Side chains at the interface of an antibody and a Crp/Fnr family regulator

The target, a putative Crp/Fnr family transcriptional regulator from Alphaproteobacteria: MSEPVIDIGVLERVGAAAAQFAPGERIFVQDDGGDCMYVVRSGRVSIKAGGMVLENIEANGVFGEMSLIDGSPRSATAVAEEPTEVLPIDRAAFHELVRHDPEFALRLMRLLAGRIRRTNESL

The starting antibody Fv, heavy and light variable domains: VH: QVQLQESGPGLVKPSQTLSLTCTVSGYVRTPFGLSNWIRQHPGKGLEWIGYIFLSVFPDYNPSLKSRVTISRDTSKNQFSLKLSSVTAADTAVYYCARRHGSDSYWGQGTLVTVSS VL: DVVMTQSPLSLPVTLGQPASISCRSSQSLDQEFFGNYLEWFQQRPGQSPRLLIYGASNRASGVPDRFSGSGSGTDFTLKISRVEAEDVGVYYCYQSGQDPRTFGQGTKLEIK

Structure prediction before any mutation:
């Protein structure tokens, strides 16, 4: 089992409010602008495009990273599938995470590589 | 509304440890902010002392690194500064500040005098 | 350490006239994915510093539009289009791209 991209225990110690979403709520919509990624603190998020669920993201998982990395519009819609809490990681936070915890960057790269392989296999 | 307030002794004797606490009231929008300490010597400019990120990643000015510890207590919404082995050269106004993106919150500052 | 050099260090200005403060860094503050790690702070007499500009050119919330920032790389400028009495104070540039984080020496703005 791969390590989570970021340790939820660390996030809980810092005491900031998570954004909460009810089942069925959209966290962001395909083609919208976006400048942050998210960590699932609890619950589950589905990533949808083209009428298909591309991925399900559970606690400790991350999503929304492509818009942060390259500035592109959201490539998919993110929907809470159950009561869900997420923490946003904006560009400034991403920079500090990479600077202080290089393993965060490596874990994110491994996650993205896995997503690319799954997408290629479904083509 | 977010407010920061420094607290601690205003007078510290040479060779002792300067200890300050910053209390954050109100609710910050993100856990990913930097909780900074900055000082200003009398009649001088601003000097960055250090910060703590996510309660576990401190970083310090190399000129002070051997004497400084910054820590965070999330249960009390506080972060602290300890500066050991102080001399008169450490006399300054000490500010706590929280920074993230467009957000900037500063305490009002507290004068710490190092004198016998 | 990244050295931040401001000029002028003293800036007497007539009310209503423009003011310009230069800041030069000893190393580039431009990072490809993150932009320019340059900020401007204002410190009015007897007060804590206040963020004016972040990312070299973005005005912080509540800052009047007569303040603007520009520049990239190693050369940055803060401009005040029309100086008002409340603008008296010391202005600092600050870099957050490398540790230690460093301030310029400060520019004292005064009304003639």
């Amino acid at each position: 089992m791969s390590e989570p991209v970021i340790d939820i225990g660390v996030l809980e110690r810092v005491g900031a409010a998570a954004a909460q979403f009810a089942p069925g709520e959209r966290i962001f919509v395909q083609d919208d602008g976006g400048d942050c990624m998210y960590v699932v603190r609890s619950g589950r998020v589905s990533i949808k495009a083209g009428g298909m669920v591309l991925e399900n993201i559970e606690a400790n998982g991350v999503f929304g990273e492509m818009s942060l990395i390259d500035g592109s519009p959201r490539s998919a819609t993110a929907v809470a599938e159950e009561p869900t809490e997420v923490l946003p990681i904006d560009r400034a936070a991403f920079h500090e995470l990479v600077r202080h915890d290089p393993e965060f960057a490596l874990r994110l790269m491994r996650l993205l590589a896995g997503r690319i392989r799954r997408t290629n296999e479904s083509l | 509304q977010v407010q920061l307030q420094e607290s601690g002794p205003g007078l510290v004797k040479p060779s002792q440890t300067l200890s300050l606490t910053c209390t954050v009231s109100g609710y910050v929008r993100t856990p990913f902010g930097l909780s900074n300490w900055i000082r200003q010597h009398p009649g001088k400019g601003l000097e960055w002392i250090g910060y703590i990120f996510l309660s576990v990643f401190p970083d310090y000015n190399p000129s002070l690194k051997s004497r400084v510890t910054i820590s965070r207590d999330t249960s009390k919404n506080q972060f602290s500064l300890k500066l050991s082995s102080v001399t008169a050269a450490d006399t300054a106004v000490y500010y706590c500040a929280r920074r993230h993106g467009s957000d900037s919150y500063w305490g009002q500052g507290t004068l710490v005098t190092v004198s016998s | 350490d990244v050295v931040m050099t401001q000029s002028p260090l003293s800036l007497p200005v007539t009310l209503g006239q423009p003011a310009s403060i230069s800041c030069r860094s000893s190393q580039s503050l431009d990072q490809e994915f993150f932009g320019n790690y340059l900020e401007w702070f204002q410190q009015r007499p007897g007060q804590s510093p206040r963020l004016l500009i972040y990312g070299a050119s973005n005005r912080a919330s509540g800052v009047p539009d007569r303040f603007s920032g520009s520049g990239s790389g190693t050369d940055f400028t803060l401009k005040i289009s029309r100086v008002e009495a409340e603008d008296v104070g010391v202005y600092y540039c600050y870099q957050s791209g490398q540790d230690p984080r460093t301030f310029g020496q400060g520019t004292k703005l005064e009304i003639k």

The site is largely helical. It includes a hydrophobic patch around target Val10, Leu11, Val14, Ala93 and Leu97, bordered by polar Arg91, Glu96, Arg99, His100 and Asp101. Binder residues are always labelled heavy or light and are numbered sequentially along each chain; unlabelled residues are the target's. All structures and binding effects here come from computation, not measurement.

We begin with heavy phenylalanine 32 to leucine, heavy serine 55 to valine and light aspartate 99 to asparagine. The phenylalanine lies against Ile6, Leu11, Pro88, Ile89, Ala93 and Leu97, the serine grazes Arg13 and Val14, and the aspartate pairs with Arg99. Together, the substitutions are predicted to benefit binding, and they carry forward. Heavy Leu32 touches just Leu11 and Ala93, heavy Val55 rests on Arg13, and the salt bridge disappears. A smaller side chain may sit more comfortably in the hydrophobic patch, though no substitution is tested alone.

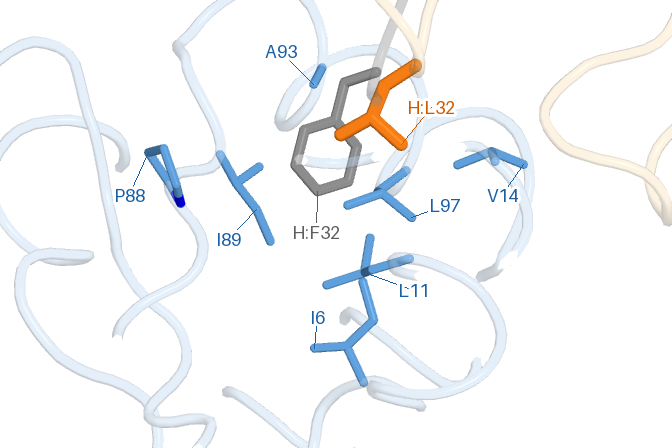
Heavy phenylalanine 32 to leucine near Leu11, Ala93 and Leu97, with the old side chain gray, the new one orange and target residues blue. These views use one predicted model apiece and draw its polar contacts as dashes; the text counts only contacts that most of the models share.

Next come heavy tyrosine 27 to arginine, heavy phenylalanine 57 to tyrosine and heavy proline 58 to threonine. Only the phenylalanine has steady contacts, with His100 and Asp101. This binder is predicted to grip much worse than the best design so far. The pose shifts, heavy Arg27 brushes Ala17, and heavy Tyr57 keeps only His100. The responsible substitution is unclear.

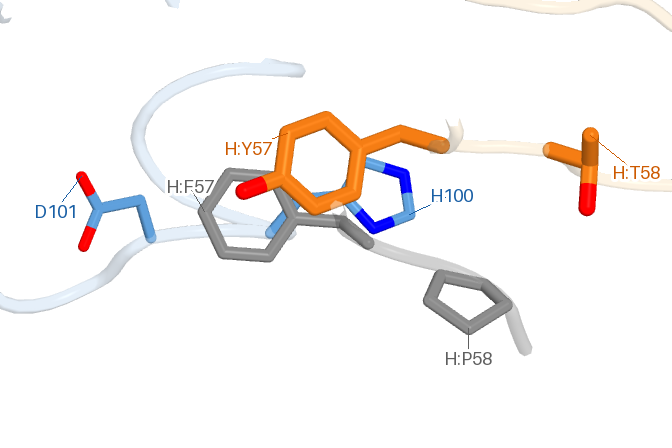
Heavy phenylalanine 57 to tyrosine and proline 58 to threonine, with His100 and Asp101.

Now take just heavy tyrosine 27 to arginine and heavy proline 58 to threonine, both at positions without steady target contact. Against the best design so far, this variant is predicted to be much weaker. No reliable pose emerges, so contacts offer no explanation, but the pair is costly even with heavy Phe57 retained.

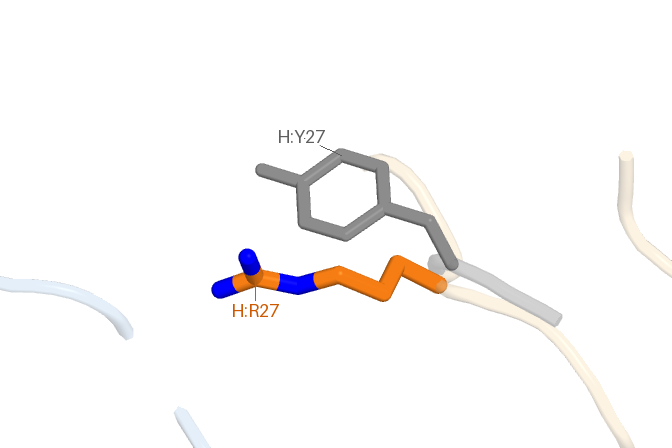
Heavy tyrosine 27 to arginine, overlaid on the earlier pose, with no target residue close enough to draw.

Another variant pairs heavy tyrosine 27 to arginine with light glycine 97 to leucine. The tyrosine has no steady partner, while the glycine backbone hydrogen-bonds to Arg99. The model indicates severely impaired binding, with no dependable pose. Glycine permits backbone angles that leucine disfavors, which could matter, but the recurring arginine is also suspect.

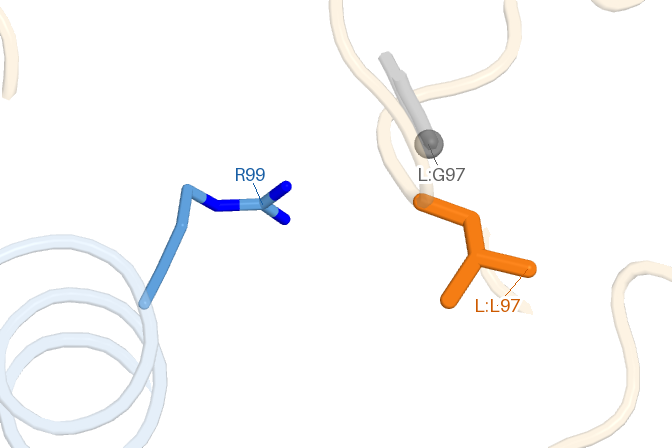
Light glycine 97 to leucine beside Arg99.

Consider heavy proline 31 to aspartate, heavy phenylalanine 53 to lysine and heavy phenylalanine 57 to tyrosine. The proline covers Val14, Gly15 and Ala16; heavy Phe53 meets Glu96, Leu97 and His100; and heavy Phe57 meets His100 and Asp101. Predicted binding deteriorates sharply, and the complex cannot be placed with confidence. Putting charges against partly nonpolar surfaces probably costs both packing and hydration.

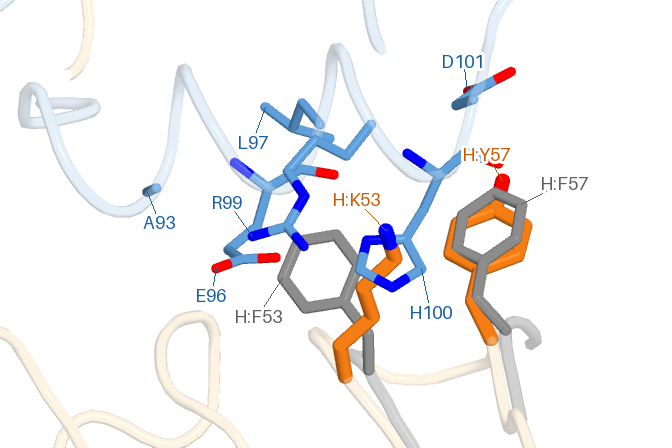
Heavy phenylalanine 53 to lysine and phenylalanine 57 to tyrosine, overlaid on the earlier pose near Glu96, Leu97, His100 and Asp101.

Heavy tyrosine 51 to phenylalanine comes with heavy leucine 54 to methionine and light glycine 97 to aspartate. The tyrosine hydrogen-bonds to His100, the leucine touches Val10 and Val14, and the glycine backbone bonds to Arg99. The set is predicted to be highly detrimental, and its pose is uncertain. Phenylalanine lacks the hydroxyl for the His100 bond, one possible cost among several.

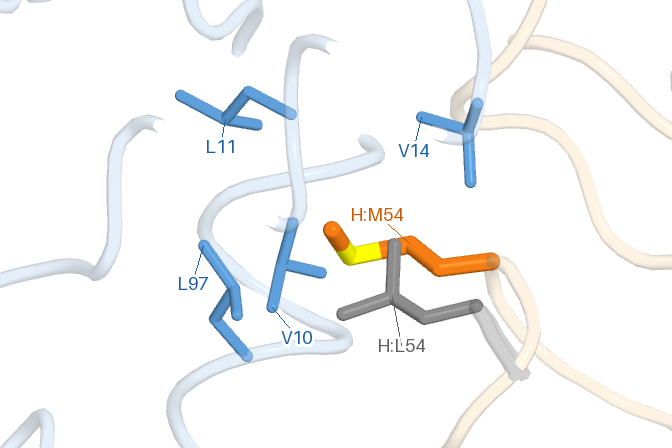
Heavy leucine 54 to methionine near Val10, Leu11 and Val14.

Heavy tyrosine 27 to arginine returns with heavy phenylalanine 57 to tyrosine. Again, only the phenylalanine starts with steady partners, His100 and Asp101. The modelled grip is worse. Heavy Tyr57 keeps both and adds a hydrogen bond to Asp101, while heavy Arg27 finds no partner. Every variant carrying this arginine has lost ground, suggesting an indirect cost, perhaps to loop shape.

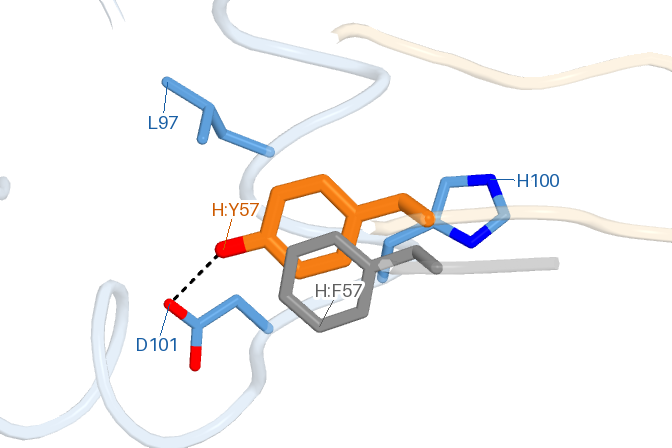
Heavy phenylalanine 57 to tyrosine near His100 and Asp101.

Two reversions, heavy leucine 32 to phenylalanine and heavy valine 55 to serine, accompany light glycine 97 to leucine. The outgoing leucine touches Leu11 and Ala93, the valine Arg13, and the glycine Arg99. This variant is probably a far weaker binder than the best design so far. Heavy Phe32 reaches toward Val39 and Leu87, the pose shifts, and light Leu97 loses the Arg99 bond. Wider contact by the ring may come at its neighbors' expense.

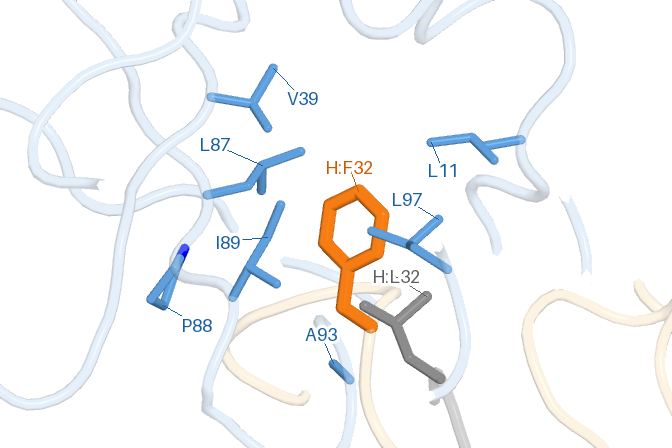
Heavy leucine 32 to phenylalanine among Leu11, Val39, Leu87 and Ile89.

Now consider heavy leucine 34 to alanine, light tyrosine 37 to phenylalanine and light arginine 101 to proline. The leucine rests on Glu96, the tyrosine on Arg99, and the arginine sits near the like charge of Arg99. Computed binding is greatly impaired. The alanine and proline make no steady contact, and the phenylalanine only skims Arg99. Lost packing seems to outweigh any relief of repulsion.

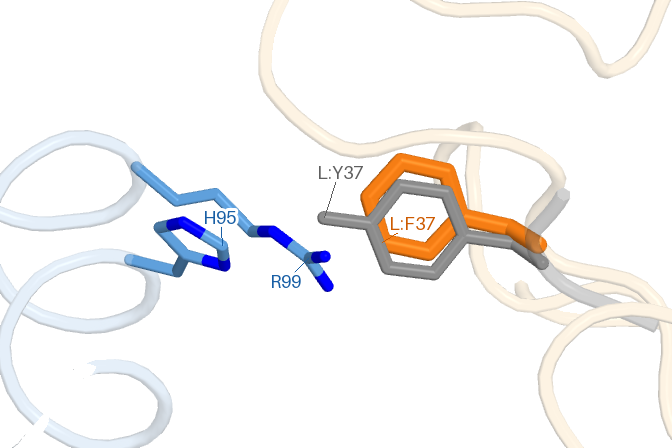
Light tyrosine 37 to phenylalanine near His95 and Arg99.

Heavy leucine 34 to valine and heavy leucine 54 to tyrosine alter residues touching Glu96 and the Val10–Val14 surface, respectively. Predicted binding falls steeply, with no trustworthy pose. Valine may be too short, or tyrosine too bulky.

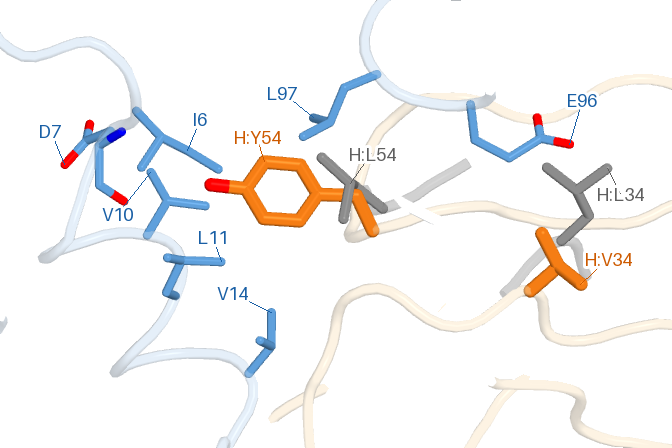
Heavy leucine 34 to valine and leucine 54 to tyrosine, with Val10, Val14 and Glu96.

Heavy valine 56 to glutamate joins heavy proline 58 to threonine. Neither original residue touches the target steadily. The pair is predicted to benefit binding and becomes the best design so far. The glutamate has no steady partner and the threonine only grazes His100, but the pose shifts, and heavy Arg29 settles against Gly15 and Ala16, hydrogen-bonding to the Ala16 backbone. The gain is probably indirect, and it shows that heavy Thr58 is acceptable in this context.

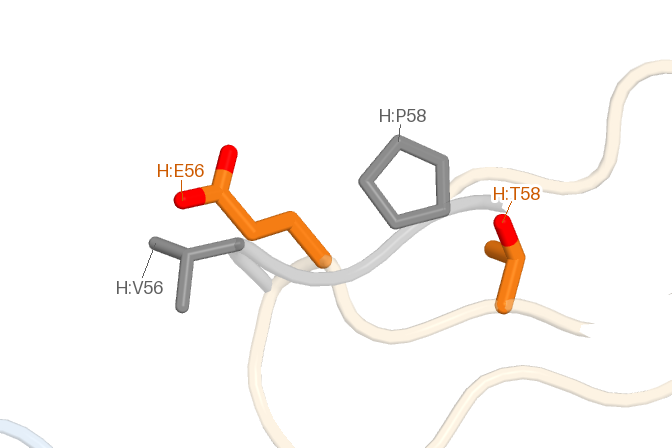
Heavy valine 56 to glutamate and proline 58 to threonine, with no target residue within drawing range.

Next are heavy leucine 32 to phenylalanine, heavy phenylalanine 57 to tyrosine and heavy glycine 101 to asparagine. The leucine contacts Leu11, Ala16 and Ala93, the phenylalanine His100 and Asp101, and the glycine backbone Asp90. The predicted grip is much worse. Heavy Asn101 adds a hydrogen bond to Asp35, but heavy Tyr57 misses Asp101. Heavy Phe32 again reaches Val39, while heavy Arg29 loses Gly15 and Ala16, suggesting that the ring displaces their shared loop.

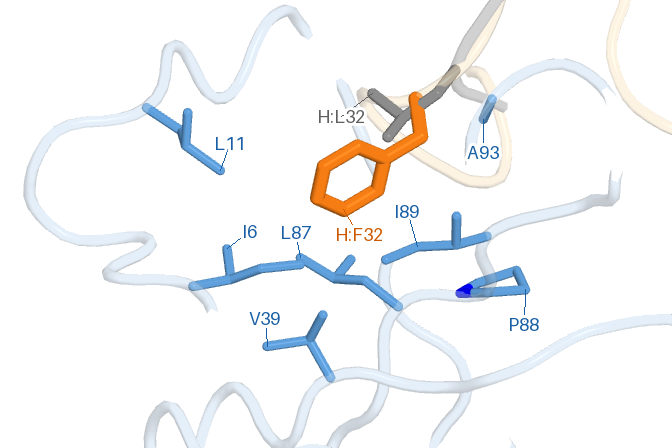
Heavy leucine 32 to phenylalanine near Ile6, Leu11, Val39 and Ile89.

Heavy phenylalanine 57 to tyrosine now accompanies light glutamate 32 to aspartate and light phenylalanine 34 to tyrosine. Heavy Phe57 meets His100 and Asp101, the glutamate has no steady partner, and light Phe34 meets Leu68, Arg91 and His95. This variant is probably stronger than the best design so far, and replaces it. Heavy Tyr57 hydrogen-bonds to Asp101, and light Tyr34 to Arg91 and the backbones of Ser67 and Leu68; light Asp32 stays unengaged. The added hydroxyls plausibly help by finding polar partners while the rings still pack.

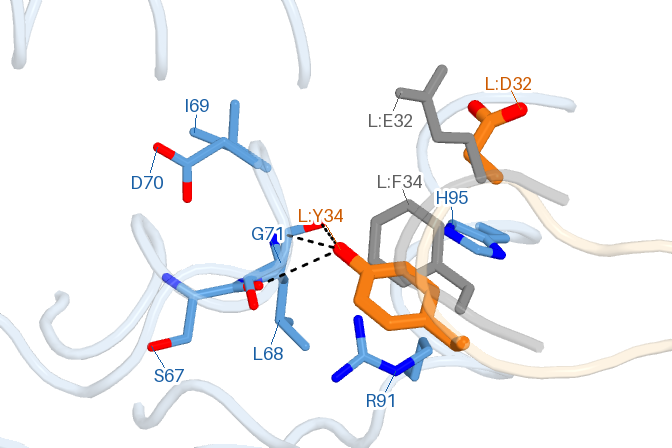
Light phenylalanine 34 to tyrosine and glutamate 32 to aspartate, with Ser67, Leu68 and Arg91.

Take heavy leucine 34 to histidine, heavy tyrosine 57 to phenylalanine and light phenylalanine 33 to histidine. The leucine touches Glu96, the tyrosine His100 and Asp101, and the phenylalanine Asp70 and Gly71. The model reports strongly impaired binding. Heavy His34 adds contact with His100, but the Asp101 hydrogen bond goes, light His33 disengages, and heavy Arg29 loses Ala16 and a salt bridge to Glu12. These losses probably accumulate.

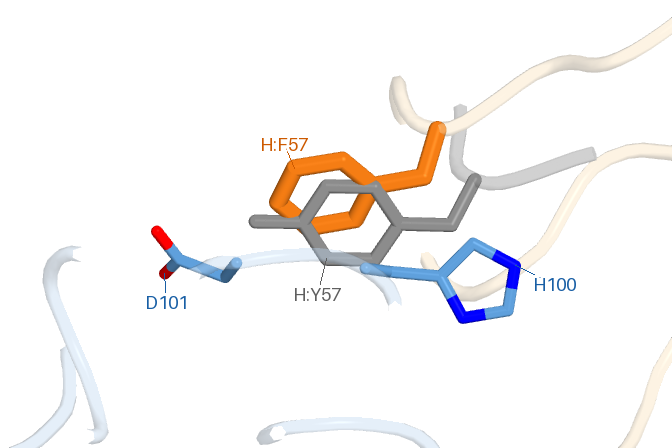
Heavy tyrosine 57 to phenylalanine beside His100 and Asp101.

Another variant combines heavy proline 31 to isoleucine, heavy leucine 32 to tyrosine and heavy leucine 34 to histidine. The proline touches Ala17, heavy Leu32 touches Leu11, Ala16 and Ala93, and heavy Leu34 touches Glu96. Predicted binding deteriorates markedly. The isoleucine spreads over Leu11 and Val14, the tyrosine hydrogen-bonds to the Pro88 backbone, and the histidine to Glu96 and His100. Yet the pose shifts and heavy Arg29 again loses Glu12 and Ala16, so the new bonds may come with a poorer overall fit.

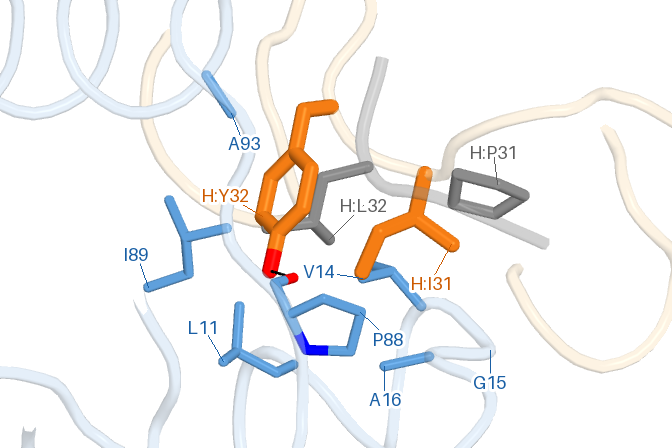
Heavy proline 31 to isoleucine and leucine 32 to tyrosine, near Leu11, Val14, Pro88 and Ala93.

Consider heavy leucine 54 to arginine, heavy aspartate 59 to threonine and light tyrosine 34 to phenylalanine. The leucine rests on Val10, the aspartate skims His100, and the tyrosine bonds to Ser67, Leu68 and Arg91. The combination is predicted to be very detrimental. The antibody docks differently, with heavy Arg54 near the like charges of Arg115 and Arg118 and the other new residues out of steady contact. Losing both a hydrophobic contact and the hydroxyl bonds may undo the earlier arrangement.

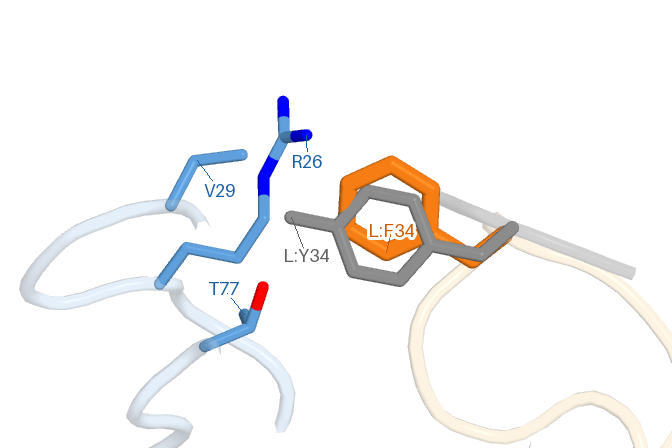
Light tyrosine 34 to phenylalanine, with the old binder overlaid on the new pose near Arg26, Val29 and Thr77.

The overall best design carries heavy Leu32, Val55, Glu56, Tyr57 and Thr58, with light Asp32, Tyr34 and Asn99. It is predicted to bind far better than the start, with a confidently modelled interface.

Its sequence: VH: QVQLQESGPGLVKPSQTLSLTCTVSGYVRTPLGLSNWIRQHPGKGLEWIGYIFLVEYTDYNPSLKSRVTISRDTSKNQFSLKLSSVTAADTAVYYCARRHGSDSYWGQGTLVTVSS VL: DVVMTQSPLSLPVTLGQPASISCRSSQSLDQDFYGNYLEWFQQRPGQSPRLLIYGASNRASGVPDRFSGSGSGTDFTLKISRVEAEDVGVYYCYQSGQNPRTFGQGTKLEIK

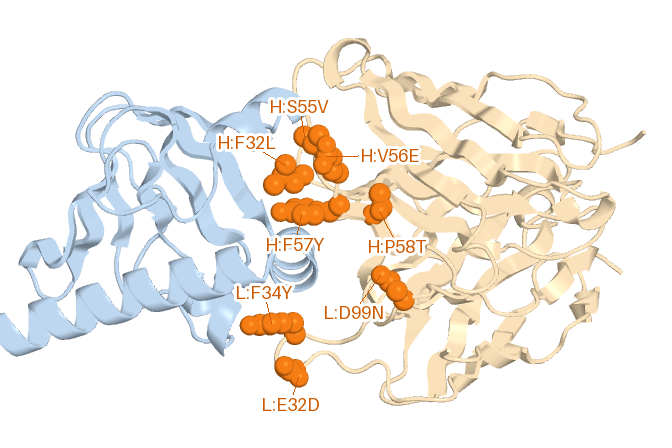
The final complex, with the target pale blue, the binder pale orange and side chains that differ from the start as orange spheres.

What does this target want? Because substitutions came in groups, each preference is an inference. The predictions favor moderate hydrophobic side chains at the center: heavy Leu32 on Leu11 and Ala93, heavy Leu54 on Val10, and heavy Leu34 on Glu96, with the ring of heavy Phe53 against Leu97. Around them, they favor tyrosines that both pack and hydrogen-bond: heavy Tyr51 at Glu96 and His100, heavy Tyr57 at Asp101, and light Tyr34 at Ser67, Leu68 and Arg91. They also favor keeping light Phe33 on Asp70 and Gly71, heavy Arg29 paired with Glu12, and light Arg101 paired with Glu96.

The predictions disfavor aromatic rings at heavy position 32, charges at heavy positions 31, 53 and 54, arginine at heavy position 27, and replacement of heavy Leu34 or light Gly97. Extra contacts appear useful only when the surrounding loops keep their fit.